The target is a flavin-nucleotide-binding protein from Eggerthellaceae, possibly a single domain of it. Its site spans helices, strands and loops, mixing hydrophobic side chains with polar groups.

Target sequence: MAKMPKECQELVNNAYAAAFATCTGDVPNVVPVSMKQAWDDETVMVSDQYLCKSLANLRVNPHVALSVWDEEGGFQVKGTVTYEDEGPRYEQVAAQVQAILSSMGYDYTSKGVCFIHVEEVYSVTPGETAGKRLS

Starting minibinder, 88 residues: SRKERRKRRMRELAREIEALLKELVKSEDVARDERLIARIKELIAEFEELNRQGGDGDGDEELERLKFRLIAGMWRYLVLKQKKEAER

All structures and binding changes here are computed, and none is confirmed by measurement. Each variant is built on the reference, the best design so far, and its replacements are kept only where stated. Residues belong to the binder unless labelled as the target's.

Arg76, in helix 3, rests against target Asn14. Does p.Arg76Gln bind more tightly or more loosely than the reference?

Prediction: Neither; it binds about as well. Glutamine hydrogen-bonds to the backbone of target Asn14 and Ala15 and meets target Tyr16, apparently an even trade.

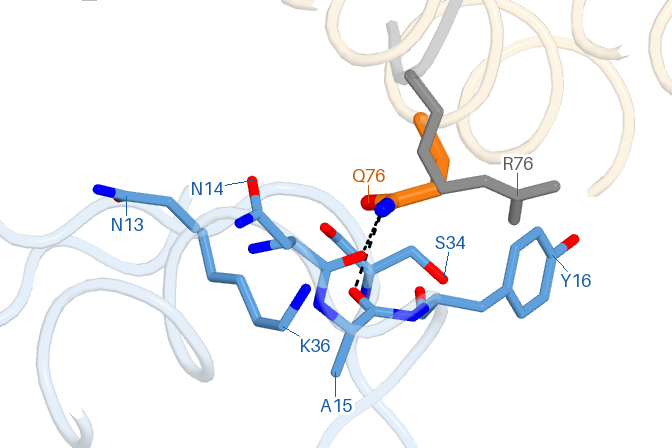
The p.Arg76Gln replacement near target Asn14, Ala15 and Tyr16, with the old side chain gray, the new orange and target residues blue. Dashes in these pictures mark polar contacts in a single prediction; only those that persist from model to model count as bonds in the text.

In which direction does p.Arg76Gly, at that same contact with target Asn14, push binding?

Prediction: Nowhere; it stays about level. Glycine makes no lasting contact, suggesting that this side chain is dispensable or that new contacts elsewhere compensate.

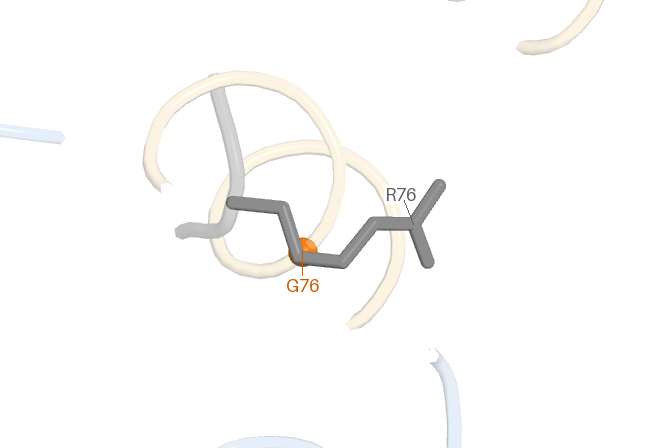
The binder around p.Arg76Gly.

Glu48 grazes target Ser103, Glu64 hydrogen-bonds to target Tyr106, and Arg76 meets target Asn14. Does p.Glu48Tyr + p.Glu64Asp + p.Arg76Asn hold on as well as the reference?

Prediction: No, it holds less well. Tyr48 lies against target Ser103 and Met104, and Asn76 bonds to the backbone of target Ala15. The shorter Asp64 loses its partner, but no single cause is isolated.

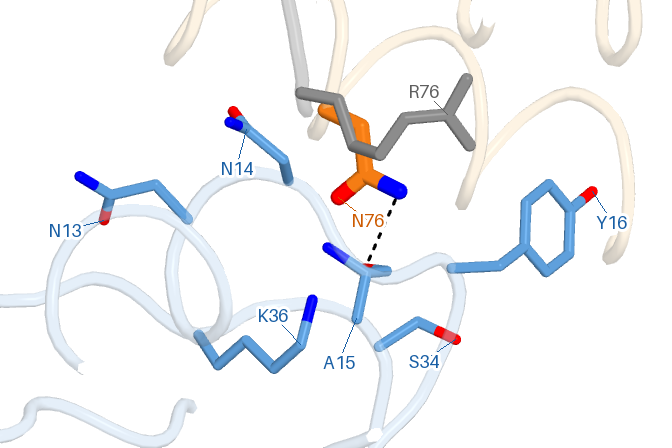
The p.Arg76Asn replacement near target Asn14, Ala15 and Tyr16.

Trp75 nestles among target Met35, Met45, Gln96, Val97 and Ile100 and hydrogen-bonds to the backbone of target Lys36. Ile44 has no stable contact, and Arg69 brushes target Tyr16. Is p.Ile44Val + p.Arg69Asn + p.Trp75Lys beneficial?

Prediction: No, it is detrimental. The binder shifts, with Val44 reaching target Tyr106. Lys75 touches target Met35 and bonds to the backbone of target Ser34, but sits near target Lys36. Charge repulsion and lost ring packing are plausible costs.

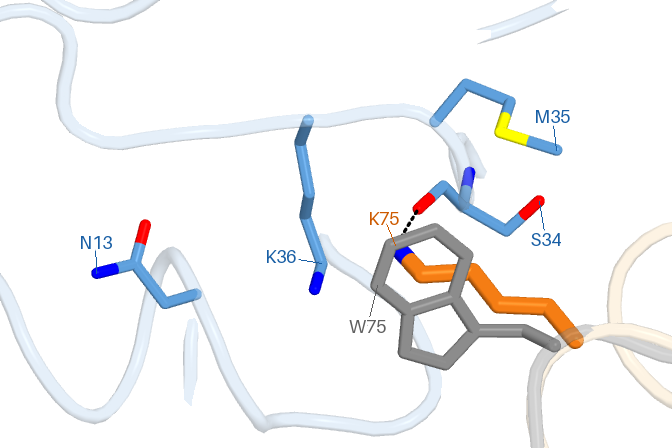
The p.Trp75Lys replacement near target Ser34, Met35 and Lys36.

Ile71 fits against target Ile100, Leu101, Met104 and Tyr106; Leu70 touches target Met104, and Asn51 skims target Gly105. Does p.Asn51Gln + p.Leu70Met + p.Ile71Leu bind more tightly or more loosely?

Prediction: More loosely. No reliable binding arrangement emerges. This hydrophobic patch may be sensitive to side-chain shape, though the three effects cannot be separated.

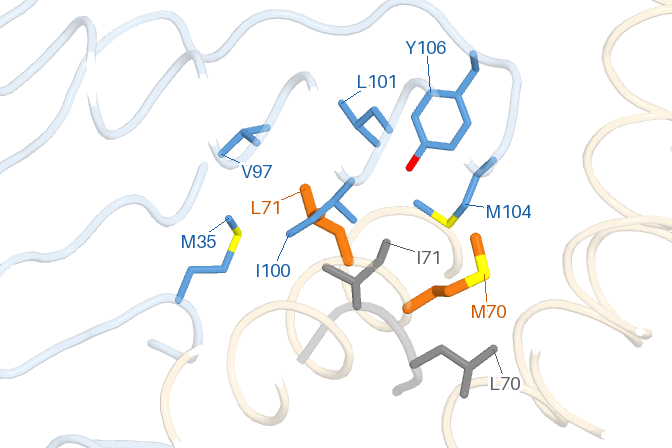
The p.Leu70Met + p.Ile71Leu replacements near target Ile100, Leu101, Met104 and Tyr106.

Trp75 fills the space between target Met35 and Ile100. Which way does p.Trp75Gly push binding?

Prediction: Sharply downward. The binder can no longer be placed with confidence. This lone replacement suggests that the indole ring, offering both a broad nonpolar face and a hydrogen-bond donor, is an anchor.

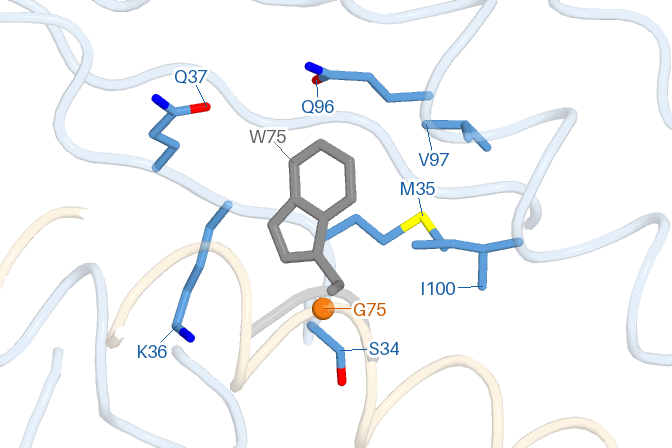
The p.Trp75Gly replacement near target Met35, Lys36, Val97 and Ile100.

Glu64 hydrogen-bonds to target Tyr106. Does p.Glu64Val hold the target as well as before?

Prediction: Yes, and even better, making this the new reference. Valine has no steady target contact, so the contacts do not explain the gain.

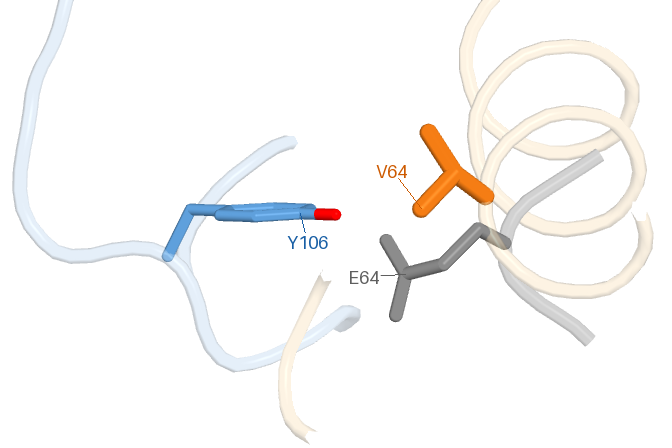
The p.Glu64Val replacement near target Tyr106.

Lys67 lies along target Met104 and Tyr106. Ile44 now grazes target Ser103 and Met104, while Gln82 brushes target Gln37 and Gln96. Does p.Ile44Met + p.Lys67Glu + p.Gln82Phe benefit binding?

Prediction: No, it is strongly detrimental, and the binder's placement is uncertain. Exchanging lysine's long chain for a shorter, oppositely charged one may contribute.

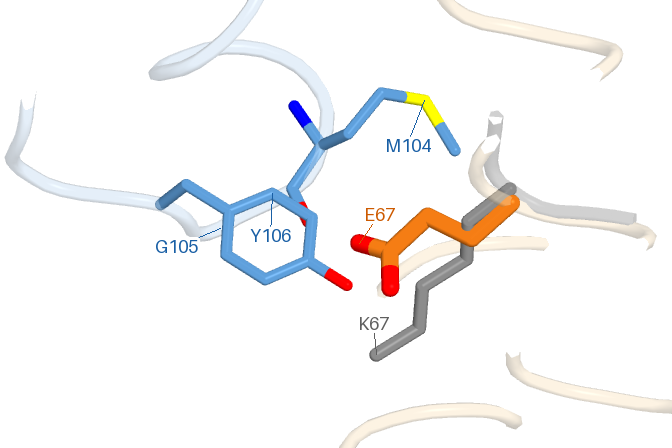
The p.Lys67Glu replacement near target Met104, Gly105 and Tyr106.

Glu48 rests on target Met104, which Ile44 skims, and Lys83 sits near the like-charged target Lys6. Is binding tighter or looser with p.Ile44Phe + p.Glu48Gln + p.Lys83Ser?

Prediction: Much looser. Phenylalanine might crowd helix 2 against the target, but there is no dependable structure to check this against.

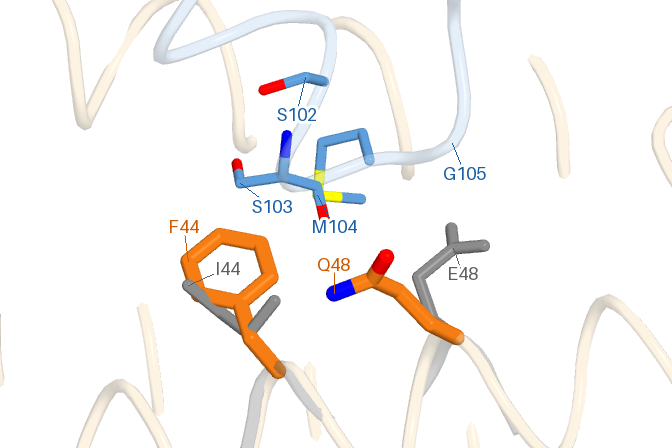
The p.Ile44Phe + p.Glu48Gln replacements near target Ser103, Met104 and Gly105.

Glu48 and Leu70 both contact target Met104, and Glu87 forms a salt bridge with target Lys6. Where does p.Glu48Lys + p.Leu70Met + p.Glu87Lys send binding?

Prediction: Far downward. Lys48 bonds to the backbone of target Gly105, and Met70 moves to target Tyr106. The salt bridge disappears, and Phe47 and Lys67 also leave target Met104; both losses could matter.

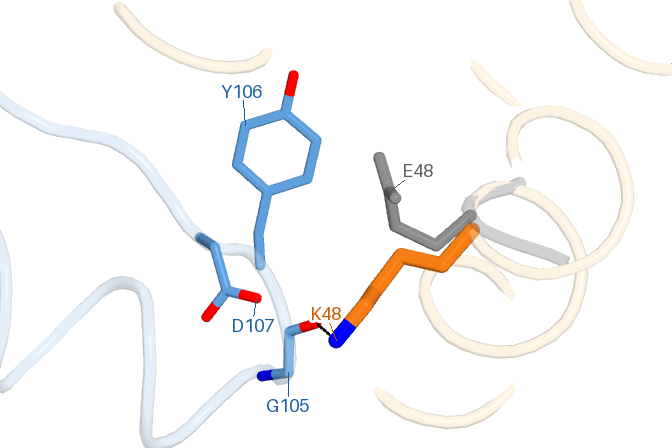
The p.Glu48Lys replacement near target Gly105, Tyr106 and Asp107.

Leu70 touches target Met104, Val79 sits against target Asn13 and Gln37, and Gln82 skims target Gln37 and Gln96. Does p.Leu70Trp + p.Val79Tyr + p.Gln82Glu hold on as well?

Prediction: No, far less well. Trp70 keeps target Met104, Tyr79 meets target Asn13 and Asn14, and Glu82 grazes target Gln96. The binder shifts, perhaps to accommodate two bulky rings.

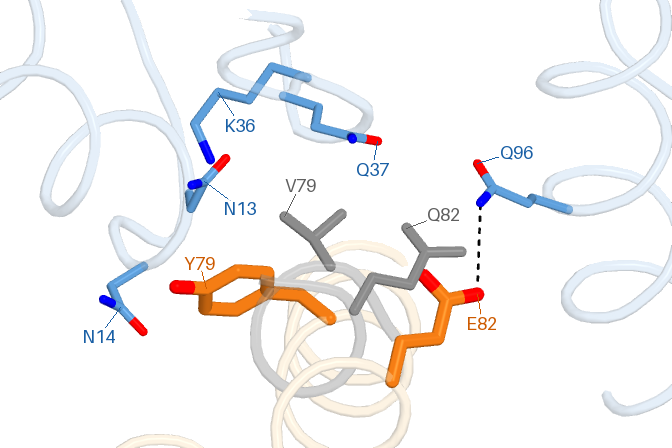
The p.Val79Tyr + p.Gln82Glu replacements near target Asn13, Asn14, Gln37 and Gln96.

Asp58, in a loop, hydrogen-bonds to target Tyr106, Trp75 occupies its pocket, and Leu80 touches target Asn13. Can p.Asp58Asn + p.Trp75Gln + p.Leu80Phe be regarded as beneficial?

Prediction: No, it is very harmful, and no trustworthy complex emerges. Polar glutamine probably cannot stand in for the indole, consistent with the lysine and glycine variants.

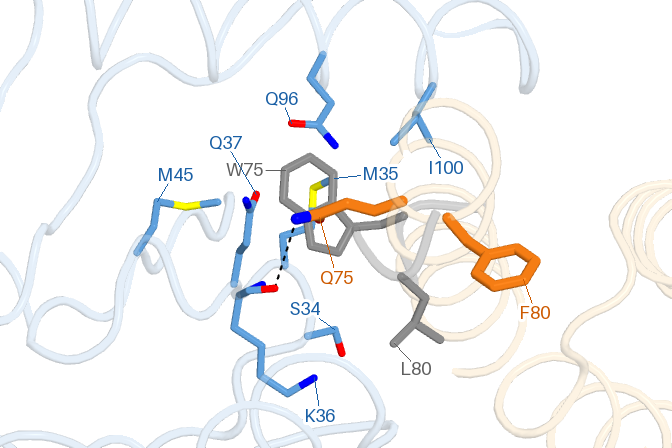
The p.Trp75Gln + p.Leu80Phe replacements with target Met35, Lys36, Met45 and Ile100.

Lys67 contacts target Met104 and Tyr106, Phe68 target Tyr50 and Tyr106, and Ala72 target Tyr16. Does p.Lys67His + p.Phe68Tyr + p.Ala72Thr tighten or loosen binding?

Prediction: It loosens it. His67 hydrogen-bonds to target Tyr106 and Tyr68 to target Asp48, while Thr72 meets target Ser34 and Met35. The binder shifts and Ile71 leaves target Ile100, so the new bonds may not repay the disturbed packing.

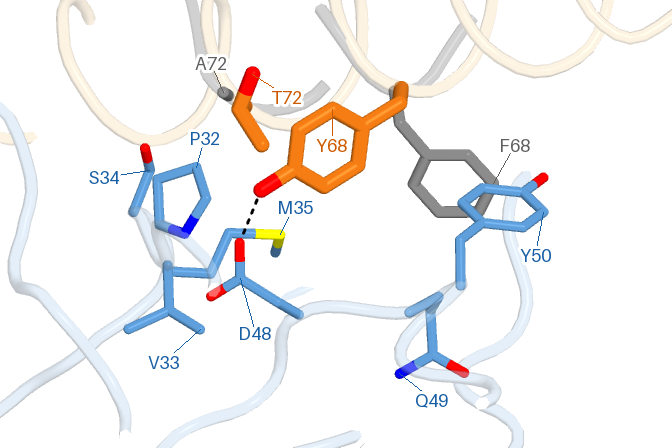
The p.Phe68Tyr + p.Ala72Thr replacements near target Ser34, Met35, Asp48 and Tyr50.

Glu18 and Val64 have no stable target partners, while Leu70 rests on target Met104. In which direction does p.Glu18Asp + p.Val64Glu + p.Leu70Ala push binding?

Prediction: Strongly upward, and this becomes the reference. Restored Glu64 bonds to target Tyr106, Asp18 and Ala70 make no lasting contact, and Glu48 gains a hydrogen bond to target Ser103. Since valine at 64 was favored earlier, the reversal alone is an unlikely explanation. The smaller Ala70 may let the helices settle better, but it is not tested alone.

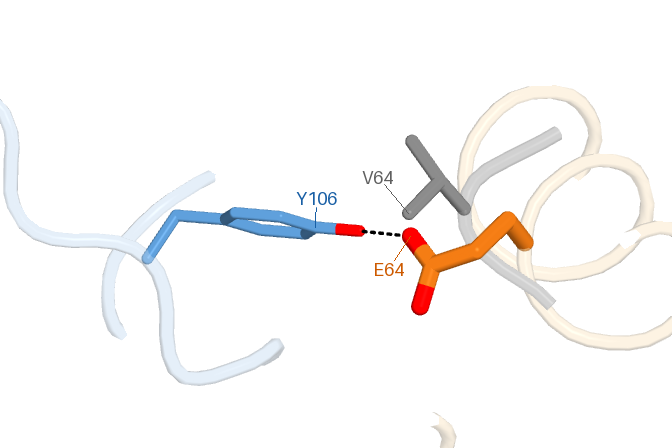
The p.Val64Glu replacement near target Tyr106.

Met74 covers target Ile100 and Met104, Phe47 also touches target Met104, and Gln82 brushes target Gln37 and Gln96. Does p.Phe47Tyr + p.Met74Gly + p.Gln82Ser keep its hold?

Prediction: No, it holds much less well. Gly74 scarcely reaches target Ile100, and Tyr47 and Ser82 lack steady contacts. Glycine probably both removes hydrophobic packing and destabilizes helix 3.

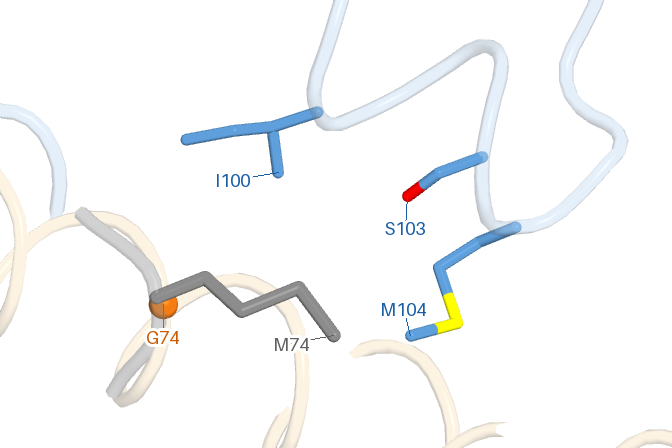
The p.Met74Gly replacement near target Ile100, Ser103 and Met104.

Glu64 bonds to target Tyr106, Ile71 sits in the adjoining hydrophobic patch, and Gln82 grazes target Gln37 and Gln96. Is p.Glu64Arg + p.Ile71Met + p.Gln82Arg beneficial?

Prediction: No, it is highly detrimental. Arg82 hydrogen-bonds to target Gln37, but Met71 trades target Tyr106 for target Met35, and Arg64 only skims that tyrosine. Reduced contact with the ring may be part of the cost.

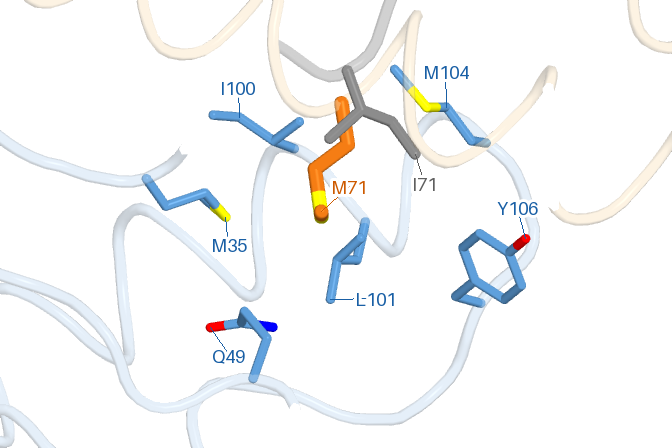
The p.Ile71Met replacement near target Met35, Ile100, Leu101, Met104 and Tyr106.

Val30 has no stable target contact, Phe47 meets target Met104, and Phe68 leans on target Tyr50. Does p.Val30Leu + p.Phe47Tyr + p.Phe68His bind more tightly or more loosely?

Prediction: More tightly, so all three are kept. Leu30 and Tyr47 lack steady contacts, and His68 only brushes target Tyr106 and Tyr108. The benefit may be indirect, as Val25, Ile44 and Glu64 now settle against target Tyr16, Met104 and Tyr106, respectively.

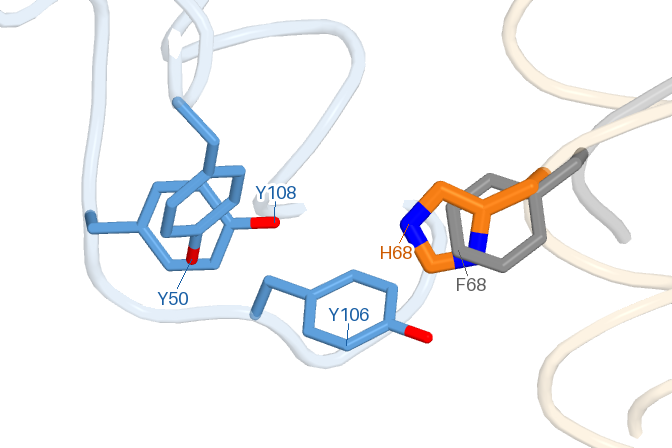
The p.Phe68His replacement near target Tyr50, Tyr106 and Tyr108.

The best design overall carries p.Glu18Asp + p.Val30Leu + p.Phe47Tyr + p.Phe68His + p.Leu70Ala and is predicted to bind far better than the start, with a confidently modelled interface.

Final sequence: SRKERRKRRMRELAREIDALLKELVKSEDLARDERLIARIKELIAEYEELNRQGGDGDGDEELERLKHRAIAGMWRYLVLKQKKEAER

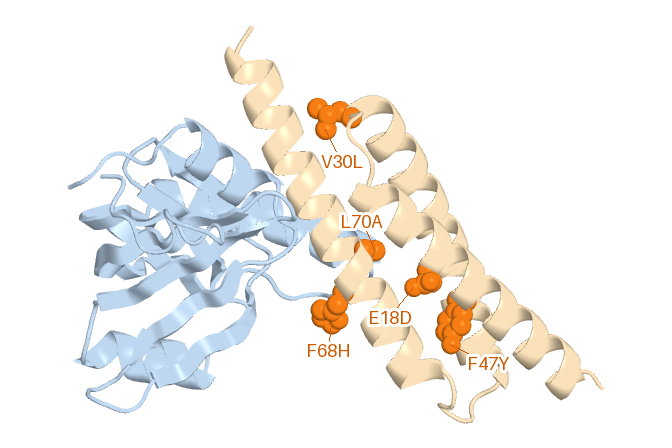
The final complex, with the target pale blue, the binder pale orange and side chains that differ from the start as orange spheres.

The predictions favor an interface carried by helix 3. Trp75 has the clearest support, filling the pocket around target Met35, Met45, Val97 and Ile100 while bonding to the backbone of target Lys36. Branched Ile71, hydrophobic Met74 and long-chained Lys67 cover the target patch from Ile100 to Tyr106, although their evidence comes from combined replacements.

Around this core, the favored combination has a small Ala70, a compact Val79 and His68. Position 76 tolerates glutamine or glycine, and position 64 accepts valine or glutamate, depending on context. The predictions argue against small or polar substitutes for Trp75, and more tentatively against glycine at 74, paired bulky rings at 70 and 79, and charge reversals at 48, 64, 67 or 87. They also discourage adding hydrogen bonds at the expense of the central hydrophobic fit.